# A minibinder against a Prevotella single-stranded DNA-binding protein

Target sequence: MNNLTIIGRLGAEPVVRTTKETIFARISLGVNHKKDNVEETEWLEVILWNNLASVAQQYYHTGDKVYVKGHLSSSSYEDKEGVTHNVTQIVADDIEKLSTAKRNIQEQSK

Starting binder sequence: MNEKLVREVKDEIILLFQFAKMRVKDDGKSIEEALEEIKEILLQQFPDYPEEEIEEVLNSFKDEIISFVNN

The two are predicted to dock like this:
Amino acid sequence: MNNLTIIGRLGAEPVVRTTKETIFARISLGVNHKKDNVEETEWLEVILWNNLASVAQQYYHTGDKVYVKGHLSSSSYEDKEGVTHNVTQIVADDIEKLSTAKRNIQEQSK
Amino acid sequence: MNEKLVREVKDEIILLFQFAKMRVKDDGKSIEEALEEIKEILLQQFPDYPEEEIEEVLNSFKDEIISFVNN
Repeated sequence: MNNLTIIGRLGAEPVVRTTKETIFARISLGVNHKKDNVEETEWLEVILWNNLASVAQQYYHTGDKVYVKGHLSSSSYEDKEGVTHNVTQIVADDIEKLSTAKRNIQEQSK
Repeated sequence: MNEKLVREVKDEIILLFQFAKMRVKDDGKSIEEALEEIKEILLQQFPDYPEEEIEEVLNSFKDEIISFVNN
């Protein structure tokens, strides 16, 4: 079984690319972990395809809180010097926005 | 060739390694079809750069892209 779940906030606007047949996006999520009242943030990149990428492009912005259900995809490549680079990535199978909070919160708190 | 062009196009190509892998492994495209789609994306992202120079940079990464897709 290769499944994971992430809840985090976008650290930047989605990076989106399109062709005639496909839309691809990458998002950077800040995931908070709290242990003994110390907050730590881990930054994870998530790959989105097609409808999920379109939803992110249209509705997701920096600071939005999102829920991701996905899986790990591993690959490698060998560079021109013969060095192997191992790459493991999170690919979204589903994504939902949990809050649109930062820009609205700032406006309300004035 | 323009150092700025090479650097910017290279950075975009590295982002698109994952695009190529998905198109080939999950969507059943040939590597040649995936490379054509990557070229399409590069031309859209860099409309002011000469197409021939963009293609030259892409071709210089062809082996790395193939390696990434297959491993």

The target is a single-stranded DNA-binding protein from Prevotella sp., possibly one domain of it. The site is a surface of strands, carrying F24, I47, W49, Y77 and V87 alongside R17 and R26, with charged loop residues K20, E21 and K80. The 71-residue binder meets it with three helices and a loop. Every structure and every effect on binding described here is computed, not measured.

## Helix 2 and the aromatic contacts

The first mutant, E40F, replaces a helix 2 glutamate that rests against target T19. Predicted affinity is lower than for the starting design. The mutant cannot be placed reliably on the target, so contacts offer no explanation.

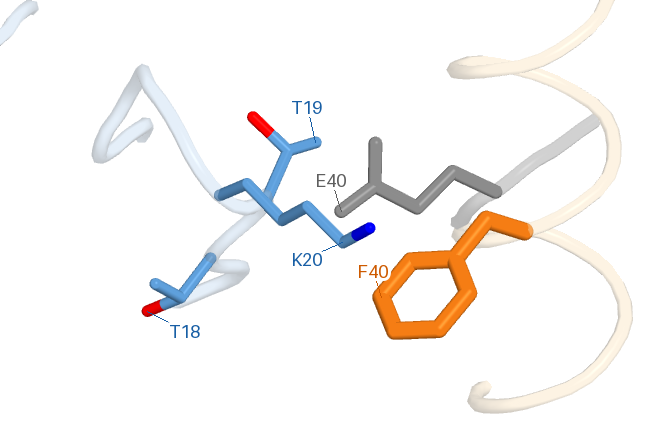
E40F near target T18, T19 and K20, with the old side chain in gray, the new one in orange and target residues in blue. Each close-up shows one of several predicted models, with close polar atoms joined by dashes; a bond that most other predictions lack is treated as absent in the text.

On helix 1, F19E puts a carboxylate where a phenyl ring lies against target T22 and W49. This is expected to hurt binding. The bound arrangement is uncertain, but a charged group is plausibly a poor partner for the broad tryptophan ring.

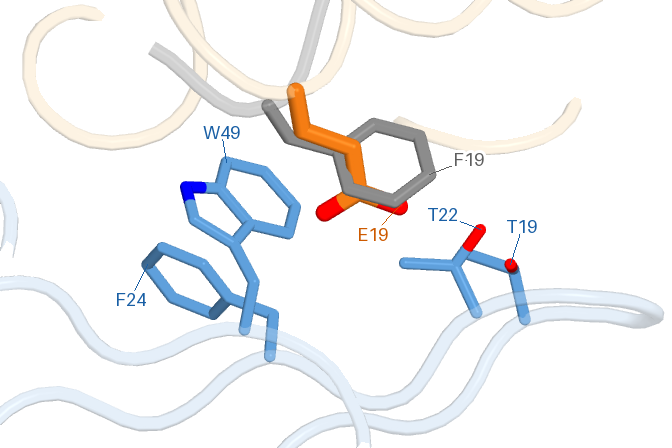
F19E with target T19, T22, F24 and W49.

F68W enlarges a helix 3 residue that touches target S75 and V87 and makes a backbone hydrogen bond to S75. Predicted affinity decreases. No dependable model of the complex emerges, so crowding by the larger ring is only a guess.

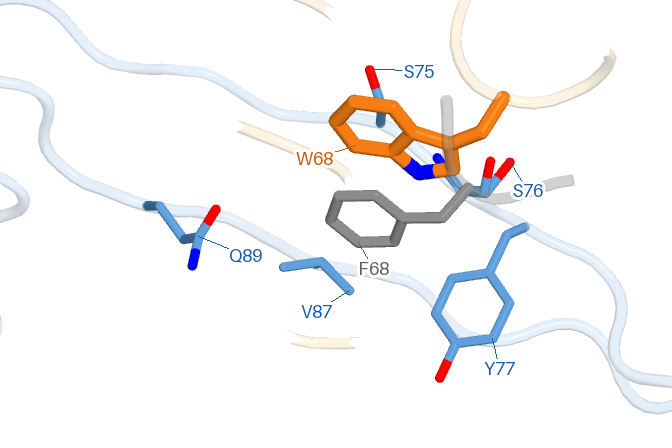
F68W among target S75, S76, Y77, V87 and Q89.

Binder E64, also on helix 3, leans on target Y77 and forms a salt bridge with target K80. Shortening it with E64S gives a predicted loss. The new contacts are unresolved, though serine presumably lacks the reach and charge to keep the old ones.

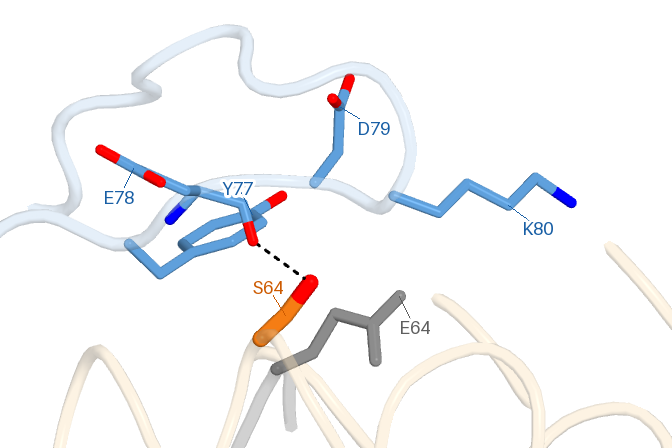
E64S beside target Y77, E78, D79 and K80.

I41R introduces a long, positive side chain where helix 2 meets target R17 and T19. Predicted affinity is lower. The mutant's placement is doubtful; extra bulk and repulsion from target R17 are both possible causes.

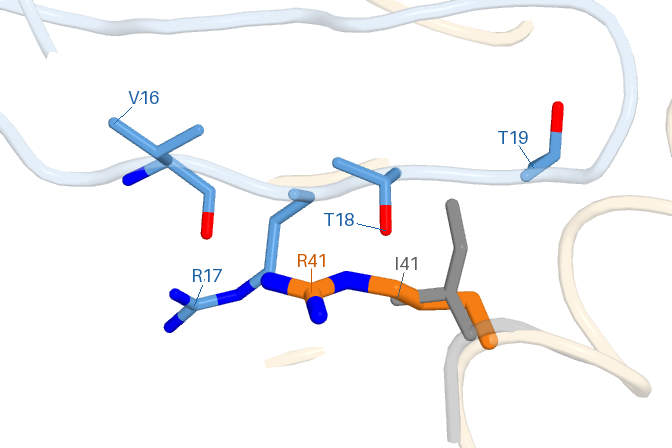
I41R, overlaid on the starting design's pose, with target V16, R17, T18 and T19.

I41A trims the same isoleucine, still against target R17 and T19, to a methyl group. Predicted affinity is much higher, and this mutant becomes the running best. A41 only grazes target R17, T18, T19 and F24, but helix 1 gains contacts: binder I14 with target V87 and Q89, and binder L15 with target I47. Binder R23 loses its hydrogen bond to target T22, and binder E37 leaves target T19. A small side chain here may let the binder settle onto the strands, which would also fit the arginine result.

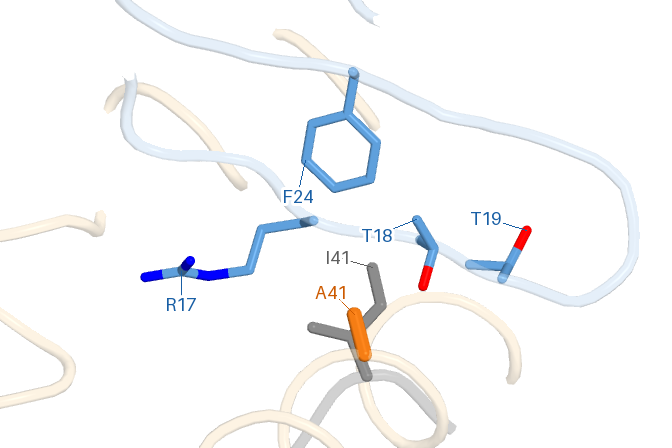
I41A with target R17, T18, T19 and F24.

## Around target Y77 and V87

With I41A carried forward, binder E64 lies against target Y77 and D79. E64I makes it branched and nonpolar, and the predicted loss is large. Isoleucine keeps both contacts, but the backbone hydrogen bond from binder S60 to target K80 disappears. Packing alone seems insufficient here.

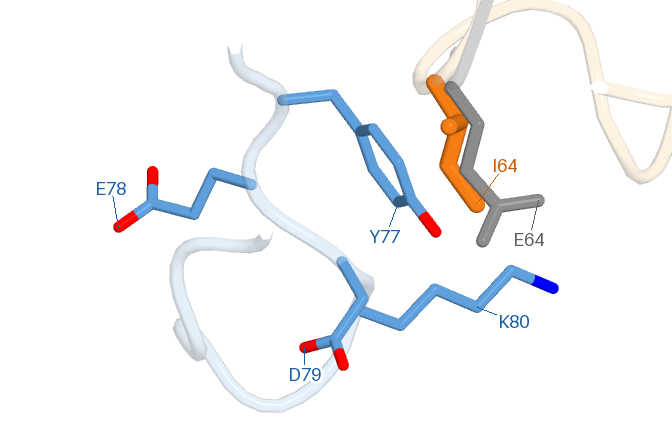
E64I beside target Y77, E78, D79 and K80.

E64K reverses the charge facing target Y77 and D79. Predicted affinity decreases sharply. Lysine touches only Y77, forming no salt bridge with D79, and binder S60 again loses its bond to target K80. Serine, isoleucine and lysine all remove a negative charge near K80, suggesting that glutamate helps hold helix 3 against that loop.

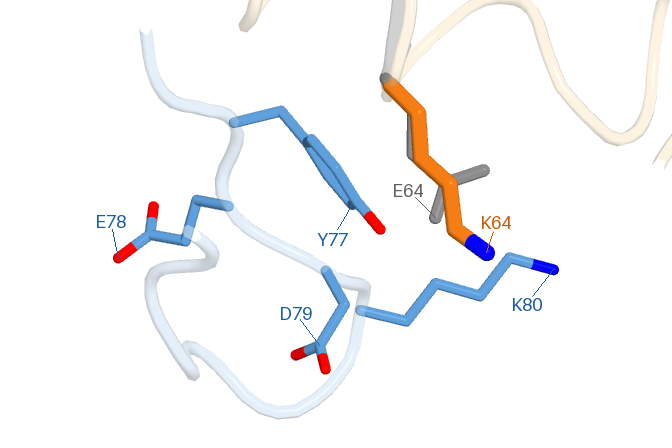
E64K beside target Y77, E78, D79 and K80.

I14Q places a polar amide where helix 1 touches target V87 and Q89. Predicted affinity is essentially unchanged, and the running best keeps isoleucine. Q14 retains the V87 contact and exchanges packing on Q89 for a backbone hydrogen bond, perhaps an even trade.

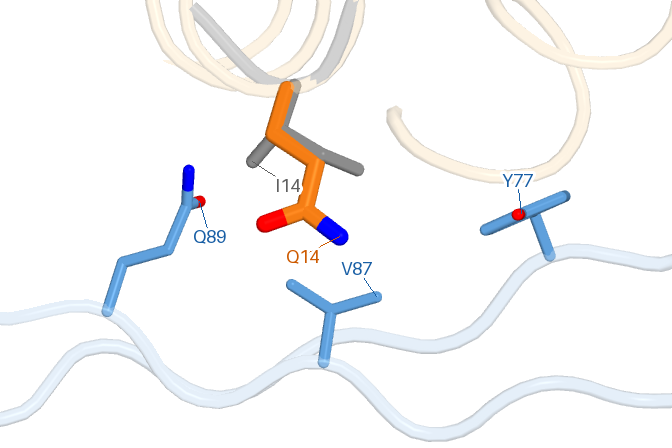
I14Q with target Y77, V87 and Q89.

## The loop at target E21

Binder K29, itself in a loop, forms a salt bridge with target E21. K29M keeps a long side chain but removes the charge. It is expected to hurt binding considerably. Methionine hardly reaches E21, so the ion pair is probably what makes this position useful.

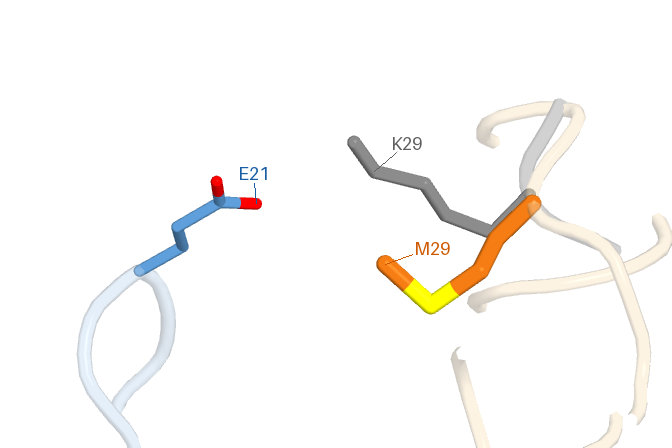
K29M opposite target E21.

R23V shortens a helix 1 arginine that also pairs with target E21 and rests on target W49. Predicted affinity is much lower. No trustworthy pose is available, but valine cannot form the salt bridge, and its branched shape generally suits helices less well.

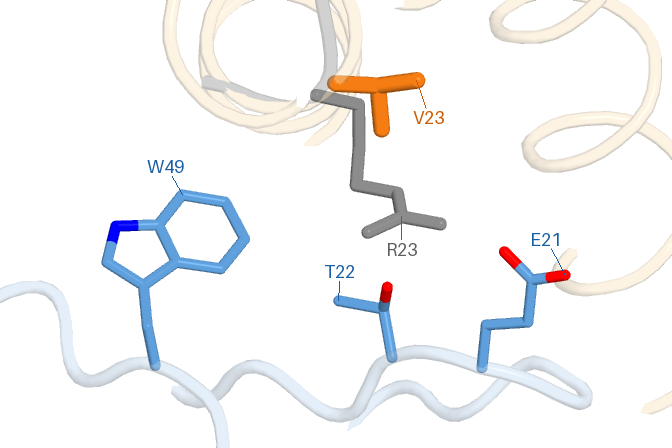
R23V with target E21, T22 and W49.

## The strand surface and target R17

Binder Q18, on helix 1, touches target I47. Q18M swaps its amide for a flexible, nonpolar thioether. The predicted gain is large, and Q18M joins I41A in the running best. Methionine keeps I47 and extends to target W49 and Q89, although binder K21 loses a hydrogen bond to the backbone of target S74. Better coverage of this hydrophobic patch likely outweighs that bond.

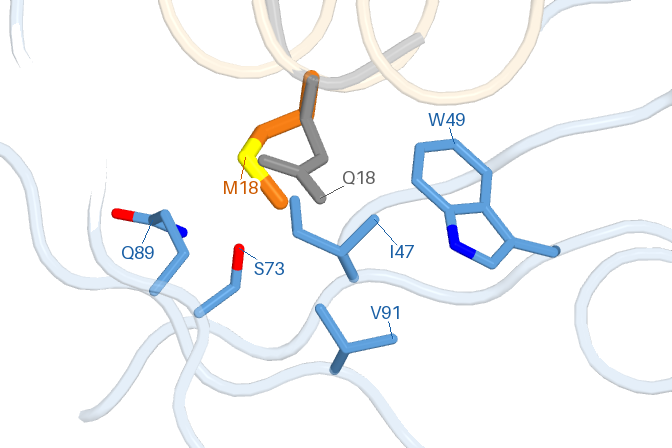
Q18M among target I47, W49, S73, Q89 and V91.

I14L moves the branch point of the side chain lying on target V87 and Q89. Predicted affinity decreases. Leucine keeps V87 and replaces the Q89 packing with a backbone hydrogen bond, while binder E64 gains contact with target K80. Glutamine makes the same local exchange without a predicted cost, albeit before Q18M, so these contacts do not explain the loss.

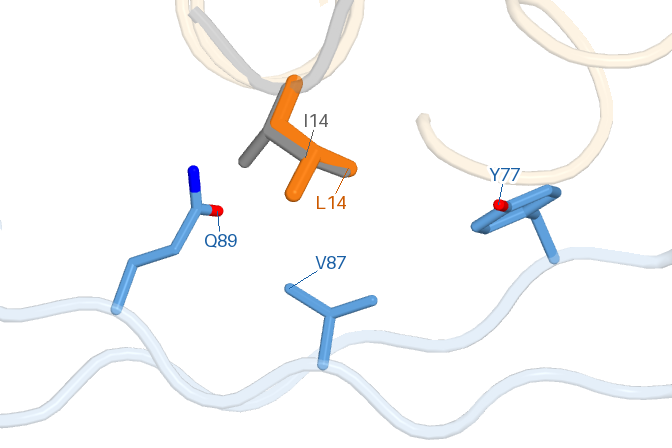
I14L with target Y77, V87 and Q89.

On helix 2, Q45 lies against target R17 and hydrogen-bonds to it. Q45E adds a negative charge with little change in shape. Predicted affinity stays about level, and glutamine is retained. E45 keeps the packing and forms a salt bridge with R17, whose benefit may be offset by the cost of stripping water from the charges.

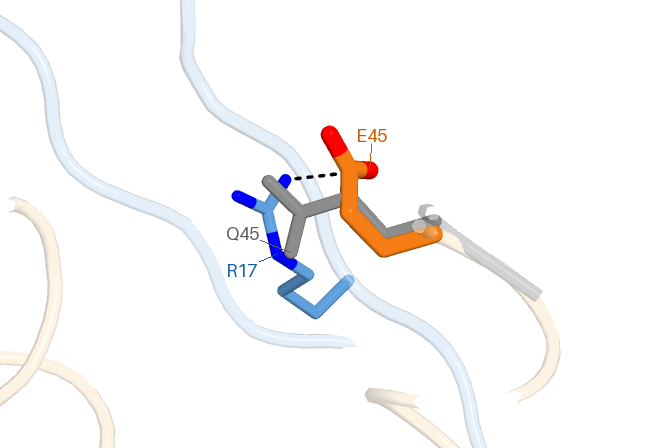
Q45E facing target R17.

F17M replaces the helix 1 ring that sits against target Y77. A large predicted loss follows. Methionine still touches Y77, but binder M18 moves from target I47 and W49 to target S73 and S74. Binder I14 loses contact with target Q89, to which binder L15 gains a backbone hydrogen bond. The rigid ring may therefore position helix 1 so that M18 reaches its hydrophobic partners.

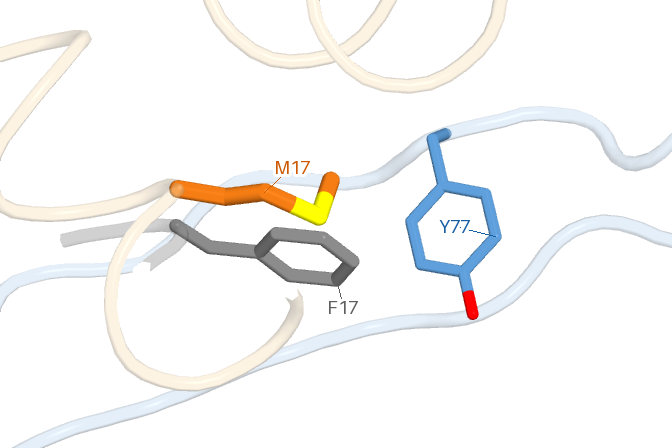
F17M next to target Y77.

E12F puts an aromatic ring in place of a helix 1 glutamate that forms a salt bridge with target R17. Predicted affinity increases, and the running best takes on this substitution. F12 lies against R17, and binder D11 gains a backbone hydrogen bond to target R26, while binder E40 loses one to the backbone of target K20. Arginine's flat, charged end and aliphatic stem can both suit a ring, which may be worth more here than the ion pair.

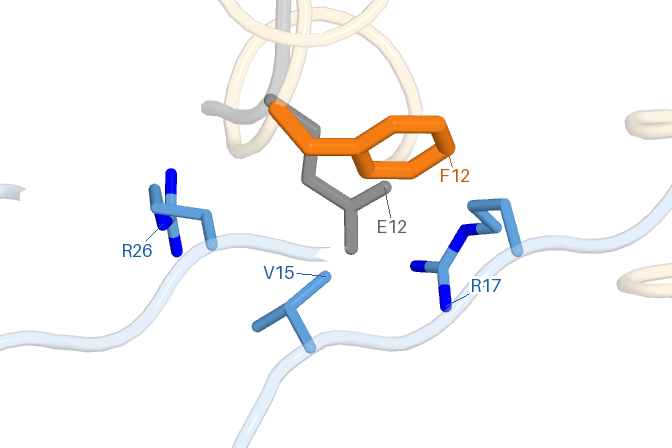
E12F with target V15, R17 and R26.

## The whole interface

The best design overall is E12F+Q18M+I41A, with much higher predicted affinity than the start and a confidently modelled interface.

Final binder sequence: MNEKLVREVKDFIILLFMFAKMRVKDDGKSIEEALEEIKEALLQQFPDYPEEEIEEVLNSFKDEIISFVNN

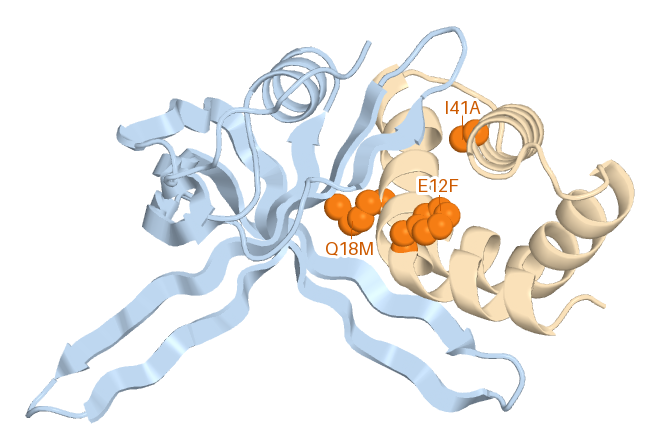
The final complex, with the target in pale blue, the binder in pale orange and the side chains of E12F+Q18M+I41A as orange spheres.

The predictions favor a largely hydrophobic face on helix 1, laid across the target's strands. That means methionine at binder position 18 for target I47 and W49, and phenylalanines at 12, 17 and 19 for target R17, Y77 and W49, respectively. Binder position 14 accepts isoleucine or glutamine. On helix 2, they favor a small side chain at 41, with either glutamine or glutamate at 45.

Around this core, the predictions favor keeping binder R23 and K29 positive opposite target E21, and binder E64 negative near the target's K80 loop. They argue against removing those charges, giving up the rings at binder positions 17 and 19, or placing arginine at 41. For less clear reasons, they also disfavor leucine at 14, phenylalanine at 40 and tryptophan at 68.